# Self-Study: Reading a Binder Interface on Flavodoxin

The target is flavodoxin, a small bacterial electron-transfer protein that carries a flavin cofactor. The site poses a mixed chemical problem. Exposed aromatic rings invite greasy contact, glycine-rich loops offer mostly backbone, and positive and negative side chains lie close together. A binder has to satisfy all three without paying for one at the expense of another.

The binder is a 66-residue minibinder. Each round tries one or two swaps on the working design, meaning the best one so far. The structures are modelled, and every effect on binding comes from a computed score rather than an experiment, so whether any design really binds is unknown.

Target sequence, flavodoxin: MQGKRILVAYFSRADENTGGVGYIEKGNTRILAEMAADITKGDLFEIKTVKSYPKEYRPATEVAKQEKENNERPEINGPLPDMSQYDVIFLGYPIWWSDLPMGVYTFLEKENFAGKTIIPFCTHEGSGIGNTERFIAETTKAKVLSGLEMRGKKAQTQQAEARKDMEKWVNESLGN

Starting binder sequence: MLYEELEEIMKKKSPSMYEDFAKVINKYRKKLGLDKPVSVKDVKYYFENNLFEEAAEFLVFGMGMS

Computed backbone of the complex, before any changes:
């Protein structure tokens, strides 16, 4: 998709994690999102909830679980990007309880994706991407391409190999 | 129940333990609509890295945070 205007929008959480990485200063999804923005020369936007999640792993998973079970839409920080400036959105997120984080739904429901293409990428600890491509398509009515899934430990600790995978996948997704 | 079935496999310690574990994991993944199966290699990874207690949460319930 040469000449397409690209946004890389992502949600990520740092702090205490598991899956072999422990405490991290930069979340696994953010690492991939920065790679995607560098590869595509697209704009970068962090989907960030107004209320921070607990720094401790288990309390954070329980807040995330409550948000999903209650179908919450946590408020996110603005200003949101002007979607009229973009044709393609790379959307990055960790898999939370086999779903998108609820704050990503806040973003997807507040913006207009008509006529746009969404290209998902996710980090996970073993679940794979799940059904999240379909969830995005149902929420946005956009064209959703096949996403990339990557274990968080690879994104965190094998960044040269992660970058090679990201480059291949980005180029394939854009038809380059 | 998922944890009870996994515990029974652990107690037996048969030569097929990892295959049996993967079968149980994939049974519950399918119930949750996760159609792509995990491999025996994925299961072995969690045992070898002392992440067994978390394996069901990661592989079945899709818990992750970053």

## Helix 2 and the end of helix 4

Problem: Round 1 makes two swaps in the binder, p.Arg29His in helix 2 and p.Gly64Tyr in the loop near the C-terminus. One trades a long charged side chain for a smaller ring, and the other puts a bulky ring where there was no side chain. Does the pair help?

Solution: Computed binding goes down, and the working design stays as it is. Before the swaps, Arg29 hydrogen-bonds to the backbone of the target's Ser127, while Gly64 makes backbone hydrogen bonds to the target's Ile95 and Trp96. Afterward the model gives no trustworthy placement for either new residue. Tyrosine's bulk may be hard to fit at 64, but the pair cannot be separated.

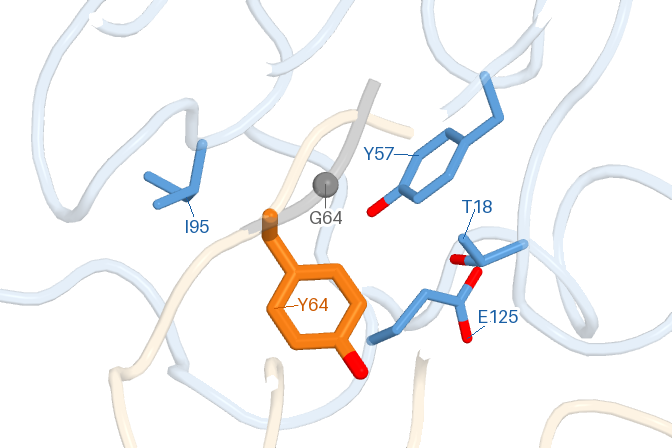
Close-up of p.Gly64Tyr, with the old side chain in gray, the new one in orange and the target's Thr18, Tyr57, Ile95 and Glu125 in blue. Throughout, dashed lines are the polar contacts of just the one model drawn; some don't hold up in repeat predictions, and the text doesn't count them.

Problem: Round 2 pairs p.Lys36Gln, in a binder loop, with p.Phe61Pro, near the end of helix 4. The first removes a charge and the second removes an aromatic ring. What follows?

Solution: The pair is a poorer predicted binder and is set aside. Lys36 has no steady partner on the target at this stage. Phe61 packs against the target's Trp97 and makes backbone hydrogen bonds with Ser98. With proline there, the modelled position is too uncertain to read. Losing the aromatic ring beside a tryptophan is a likely cost, though Lys36 changes too.

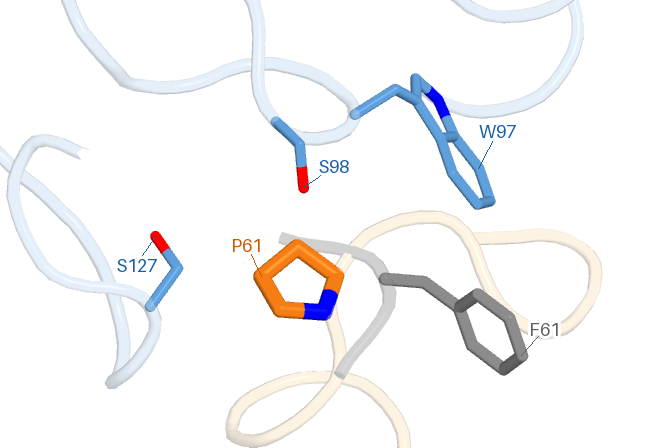
Close-up of p.Phe61Pro, laid onto the earlier design's pose, with the target's Trp97, Ser98 and Ser127.

## Helix 3 and the target's Arg151

Problem: Round 3 changes two helix 3 residues, p.Asp42Asn and p.Tyr46Ser. The first gives up a negative charge, and the second gives up a large ring for a small hydroxyl. Can the helix afford both?

Solution: Predicted affinity rises by a large margin, and both swaps enter the working design. Asp42 had a salt bridge with the target's Arg151. Asn42 instead hydrogen-bonds to Arg151 and to the backbone of Gly126. Tyr46 had packed on Arg151 and hydrogen-bonded to it and to the backbone of Glu125; Ser46 keeps only a hydrogen bond to Arg151. Nearby, the binder's Tyr45 now packs on Arg151 and Lys36 forms a salt bridge with the target's Glu133, while Leu51 loses its packing on Gly19. The smaller Ser46 may leave room for Tyr45, but neither swap can claim the gain alone.

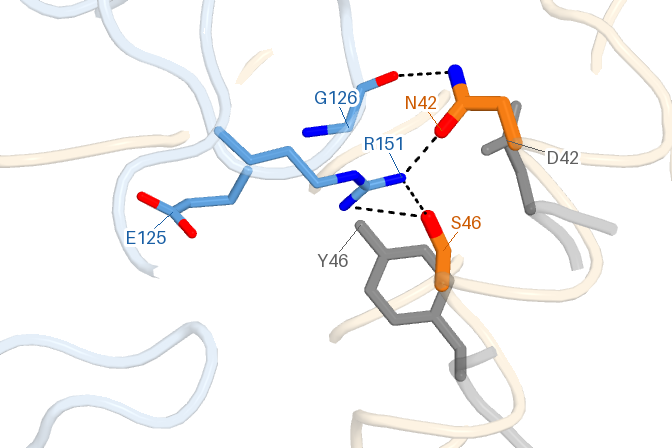
Close-up of p.Tyr46Ser and p.Asp42Asn, with the target's Glu125, Gly126 and Arg151.

## Helix 4 and the tryptophan loop

Problem: Round 4 combines p.Arg29Lys in helix 2 with p.Gly62Pro, just past helix 4. Lysine keeps the positive charge, while proline stiffens the chain. Is this a safe exchange?

Solution: The calculation strongly disfavors it, and the working design is unchanged. Arg29 had its bond to the backbone of the target's Ser127, and Gly62 had paired backbone to backbone with Trp97 and Ser98. Neither replacement settles into a dependable pose. Proline's rigid ring probably suits a backbone-pairing position badly, but the lysine may also contribute.

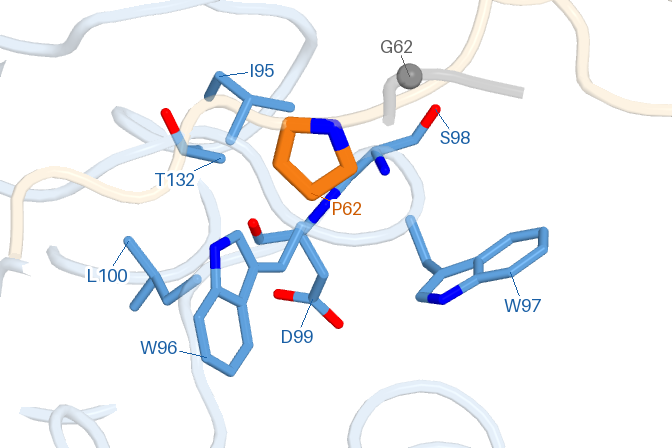
Close-up of p.Gly62Pro, laid onto the earlier design's pose, with target residues including Ile95, Trp96, Trp97 and Ser98.

Problem: Round 5 makes two mild changes in helix 4, p.Glu54Gln and p.Phe58Tyr. One drops a charge, and the other adds a hydroxyl to a ring. Does the added polarity pay?

Solution: No, there is a predicted loss, and neither swap is kept. Tyr58 keeps Phe58's packing on the target's Thr18 and Glu125, and adds a hydrogen bond to Thr18 and packing on Tyr57. Residue 54 has only marginal contact either way. Elsewhere, Arg29, Gly33 and Asn42 lose hydrogen bonds to Ser127, Asn131 and Gly126, while Asp35 gains one to Asn131 and Lys36 and Val38 gain packing. The local gain may not cover those losses.

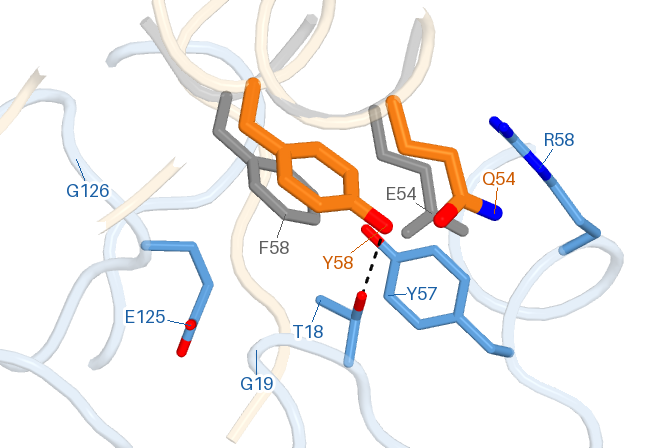
Close-up of p.Phe58Tyr and p.Glu54Gln, with target residues including Thr18, Tyr57, Arg58 and Glu125.

Problem: Round 6 swaps two loop residues, p.Gly33Asn and p.Met65Ala. The first adds a polar side chain, and the second cuts a long greasy one to a stub. How much does that matter?

Solution: A great deal: computed binding goes down sharply, and the working design stands. Gly33 had a backbone hydrogen bond to the target's Asn131. Met65 had packed on several residues, among them Arg13, Tyr57, Thr61 and Trp96. The model places neither newcomer with confidence. Alanine is too small to replace methionine's broad contact, a plausible part of the loss, though Asn33 may share the blame.

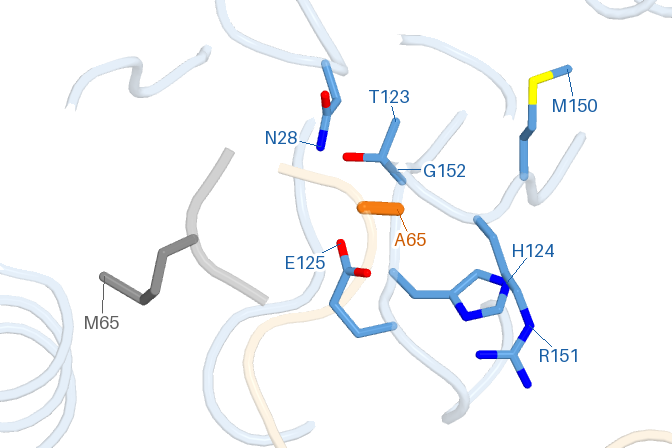
Close-up of p.Met65Ala, laid onto the earlier design's pose, with target residues including Asn28, His124, Glu125 and Arg151.

Problem: Round 7 brings in two aromatic residues, p.Arg29Trp and p.Phe61Tyr. Does a larger ring in helix 2, with a hydroxylated one in helix 4, improve the fit?

Solution: The pair is disfavored by the calculation and goes no further. Trp29 packs on the target's Ser127 but loses arginine's hydrogen bond to that residue's backbone. Tyr61 keeps every contact Phe61 had with Trp97 and Ser98. Met65 loses its contacts with Arg13 and Tyr57, while Leu34 and Ser66 pick up small gains. With Tyr61's contacts intact, the damage may lie elsewhere, but the pairing leaves this open.

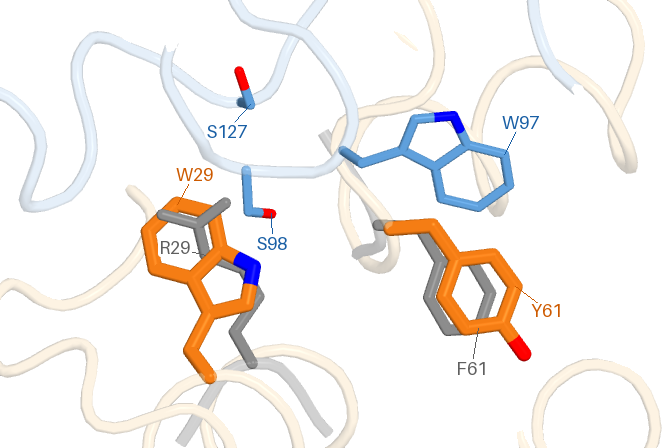
Close-up of p.Phe61Tyr and p.Arg29Trp, with the target's Trp97, Ser98 and Ser127.

Problem: Round 8 tries p.Arg29Met in helix 2 with p.Leu59Phe in helix 4. A charge gives way to a neutral chain, and a compact greasy residue to a bulkier one. Is more greasy surface welcome?

Solution: Predicted affinity falls steeply, so both are dropped. Arg29 loses its place beside Ser127, and Leu59 had packed on the target's Gly126. No reliable arrangement emerges for either replacement. Phenylalanine may be too large next to that glycine, but the methionine cannot be cleared.

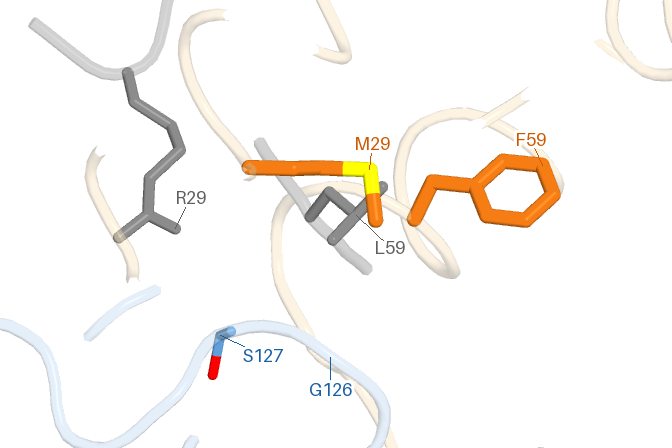
Close-up of p.Leu59Phe and p.Arg29Met, with the target's Gly126 and Ser127.

## The C-terminal tail and its neighbors

Problem: Round 9 makes two residues more polar or longer, with p.Leu34Gln in a loop and p.Ser66Asn at the binder's last position. Can the tail use an amide?

Solution: It is a better predicted binder, and both swaps are carried forward. Residue 34 only grazes the target before and after. Ser66 had relied on a web of backbone hydrogen bonds, including ones to Arg13, Asn28 and Thr29. Asn66 trades part of that web for side-chain hydrogen bonds to the target's Arg13 and Asn17. The amide's added hydrogen-bonding capacity may help, though Gln34 comes along with it.

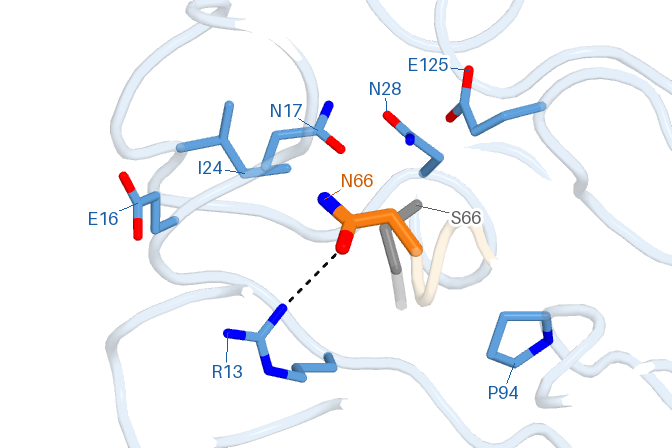
Close-up of p.Ser66Asn, with target residues including Arg13, Asn17, Asn28 and Glu125.

Problem: Round 10 makes a single swap, p.Glu57Asp in helix 4. The charge stays, but the side chain is shorter. Does reach matter here?

Solution: Computed binding goes up, and Asp57 joins the working design. Yet Glu57 had a salt bridge with the target's Arg58, and Asp57 has no steady partner. The contacts do not explain the gain. They show only that this salt bridge is not essential to the prediction.

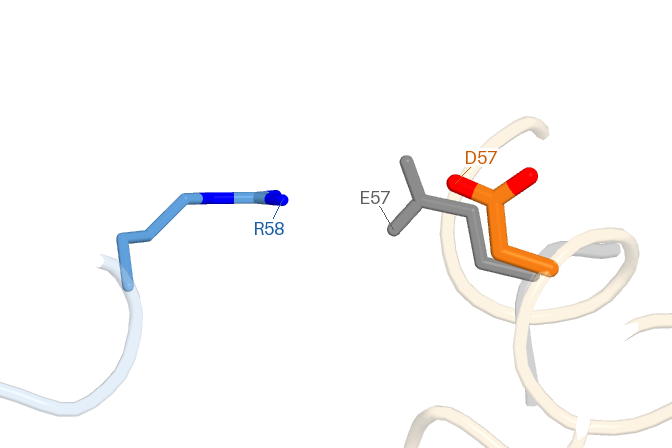
Close-up of p.Glu57Asp, with the target's Arg58.

Problem: Round 11 changes neighbors in the C-terminal loop, p.Met63Lys and p.Gly64Pro. One adds a charge, and the other adds a rigid, greasy ring. How does the loop respond?

Solution: There is a predicted gain, and both swaps are kept. Met63 had packed on the target's Trp97; Lys63 packs on both Tyr57 and Trp97. Gly64 had made only glancing contact, whereas Pro64 packs on Thr61, Trp96 and Trp97 and makes a backbone hydrogen bond to Tyr57. Asn49 and Asn50 also gain hydrogen bonds to Lys153. Proline's apolar surface plausibly suits the tryptophans, but the two swaps are not tested apart.

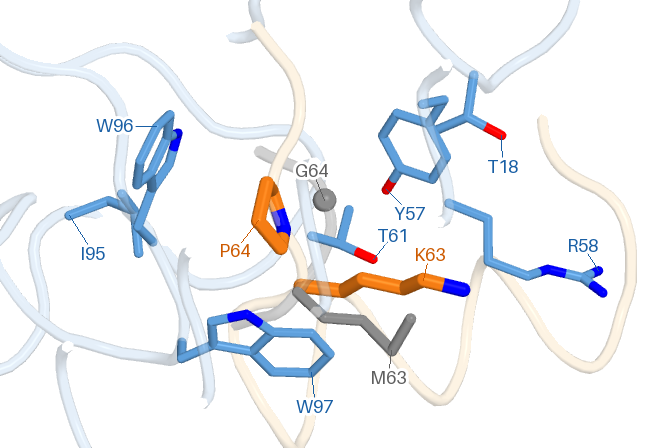
Close-up of p.Gly64Pro and p.Met63Lys, with target residues including Tyr57, Thr61, Trp96 and Trp97.

Problem: Round 12 tests p.Met65Arg alone. The new side chain is long like methionine but carries a positive charge. With acidic and basic target residues nearby, which effect dominates?

Solution: Arg65 is a poorer predicted binder, and Met65 stays. Methionine packs on the target's Asn17, Thr18, Val21, Glu125 and Lys153. Arginine gains a salt bridge with Glu125 but loses the packing on Asn17 and Val21, and Asn50 loses its hydrogen bond to Lys153. A charged group is probably a weak substitute for greasy contact here.

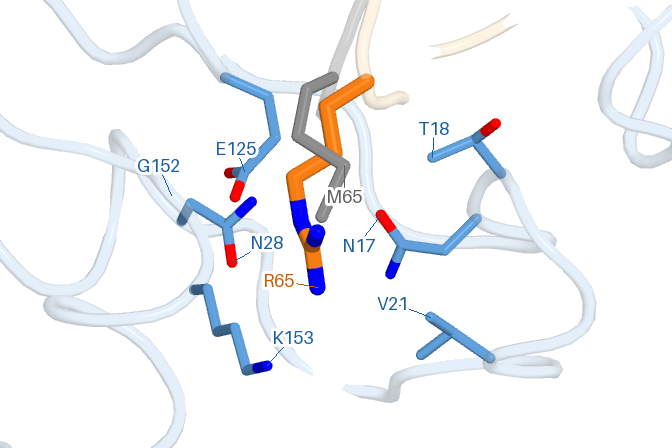
Close-up of p.Met65Arg, with target residues including Thr18, Val21, Glu125 and Lys153.

Problem: Round 13 is another single swap, p.Glu54Asp in helix 4. Does shortening this acid change anything?

Solution: Computed binding holds about level, so the working design keeps Glu54. Glutamate hydrogen-bonds to the target's Thr18, while the shorter aspartate just brushes it. That bond seems to carry little weight in the prediction.

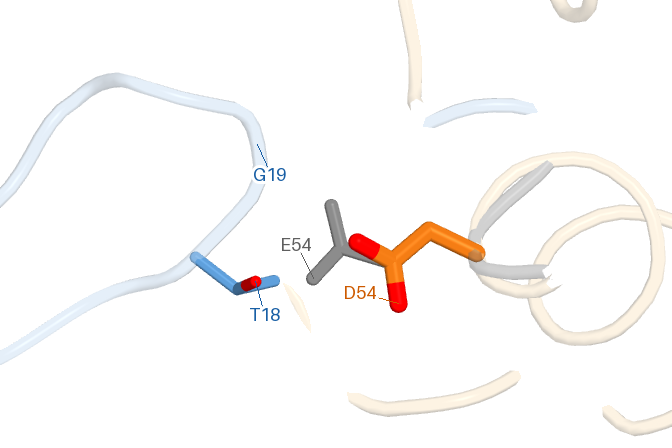
Close-up of p.Glu54Asp, with the target's Thr18 and Gly19.

Problem: Round 14 pairs p.Asn50Pro, in the loop after helix 3, with p.Met65Phe. Can an aromatic ring replace methionine while proline replaces an amide?

Solution: The calculation disfavors the pair, and neither is adopted. Phe65 keeps most of Met65's packing but exchanges Lys153 for Gly152. Pro50 loses Asn50's hydrogen bond to Lys153, and Asn49's backbone bond to the same lysine goes too. Proline has no side-chain amide to offer, which may explain part of the loss; Phe65's share is unknown.

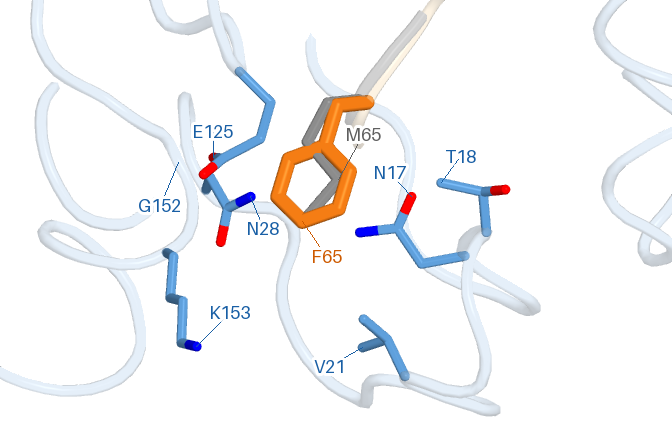
Close-up of p.Met65Phe, with target residues including Asn17, Val21, Glu125 and Lys153.

Problem: Round 15 combines p.Gln34Leu with p.Pro64Asn. A greasy residue returns to one loop, and a polar one enters the other. Is the balance better?

Solution: Computed binding goes down by a wide margin, and the working design remains. Residue 34 still only skims the target. Asn64 gives up proline's packing on Thr61, Trp96 and Trp97 for contact with His124 and Glu125, and the hydrogen bonds from Asn49 and Asn50 to Lys153 vanish. A polar side chain is likely a poor trade beside tryptophans, although Leu34 may add to the loss.

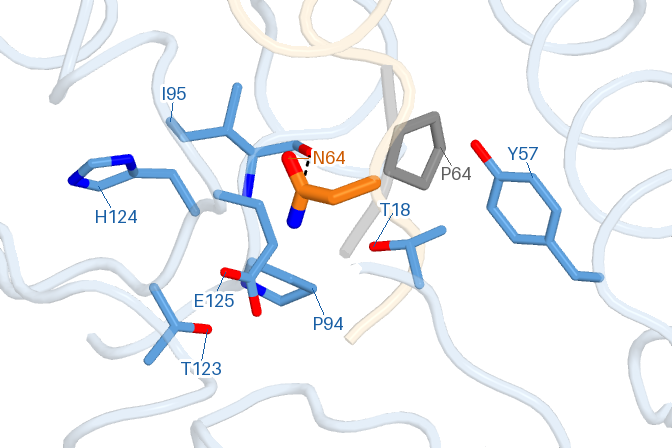
Close-up of p.Pro64Asn, with target residues including Tyr57, Ile95, His124 and Glu125.

## The complete interface

The best design overall is the one standing after round 11. It carries Gln34, Asn42, Ser46, Asp57, Lys63, Pro64 and Asn66, and its predicted affinity is far above that of the start.

Final binder sequence: MLYEELEEIMKKKSPSMYEDFAKVINKYRKKLGQDKPVSVKNVKYSFENNLFEEAADFLVFGKPMN

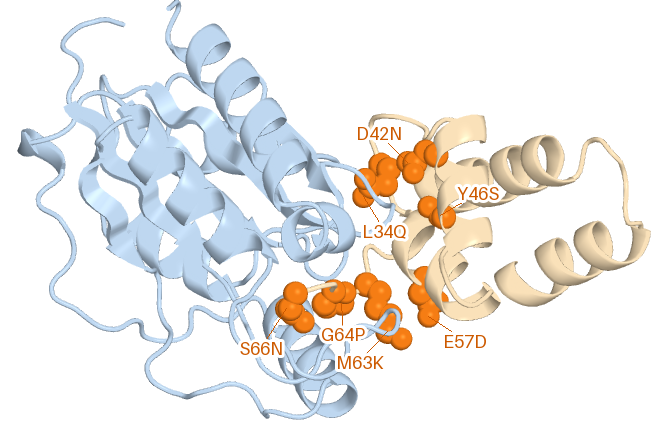
The whole final complex, with the target in pale blue, the binder in pale orange and the side chains that differ from the start as orange spheres.

## What this target wants from a binder

Beside the target's Trp96 and Trp97, the predictions favor an aromatic Phe61, a flexible Gly62 and a compact, apolar Pro64. Tyrosine and asparagine at 64 both appear in losing pairs. Position 65 wants a long, uncharged, greasy side chain: arginine loses on its own, and alanine and phenylalanine lose in company.

Around Arg151, the predictions favor Asn42 with Ser46, small polar residues that hydrogen-bond without a salt bridge. At the tail, Asn66 is favored for its polar contacts, though it was tested only alongside Gln34. Asn50 looks worth keeping for Lys153.

Arg29 is best left alone, since histidine, lysine, tryptophan and methionine all sit in losing pairs, though none was tried by itself. Leu59 and Phe58 also look best unchanged, with the same caution. Positions 54 and 57 tolerate a shorter acid, and at 57 it is even favored. The broad warning is to avoid giving up greasy packing for a new charge, and not to assume that every salt bridge earns its place.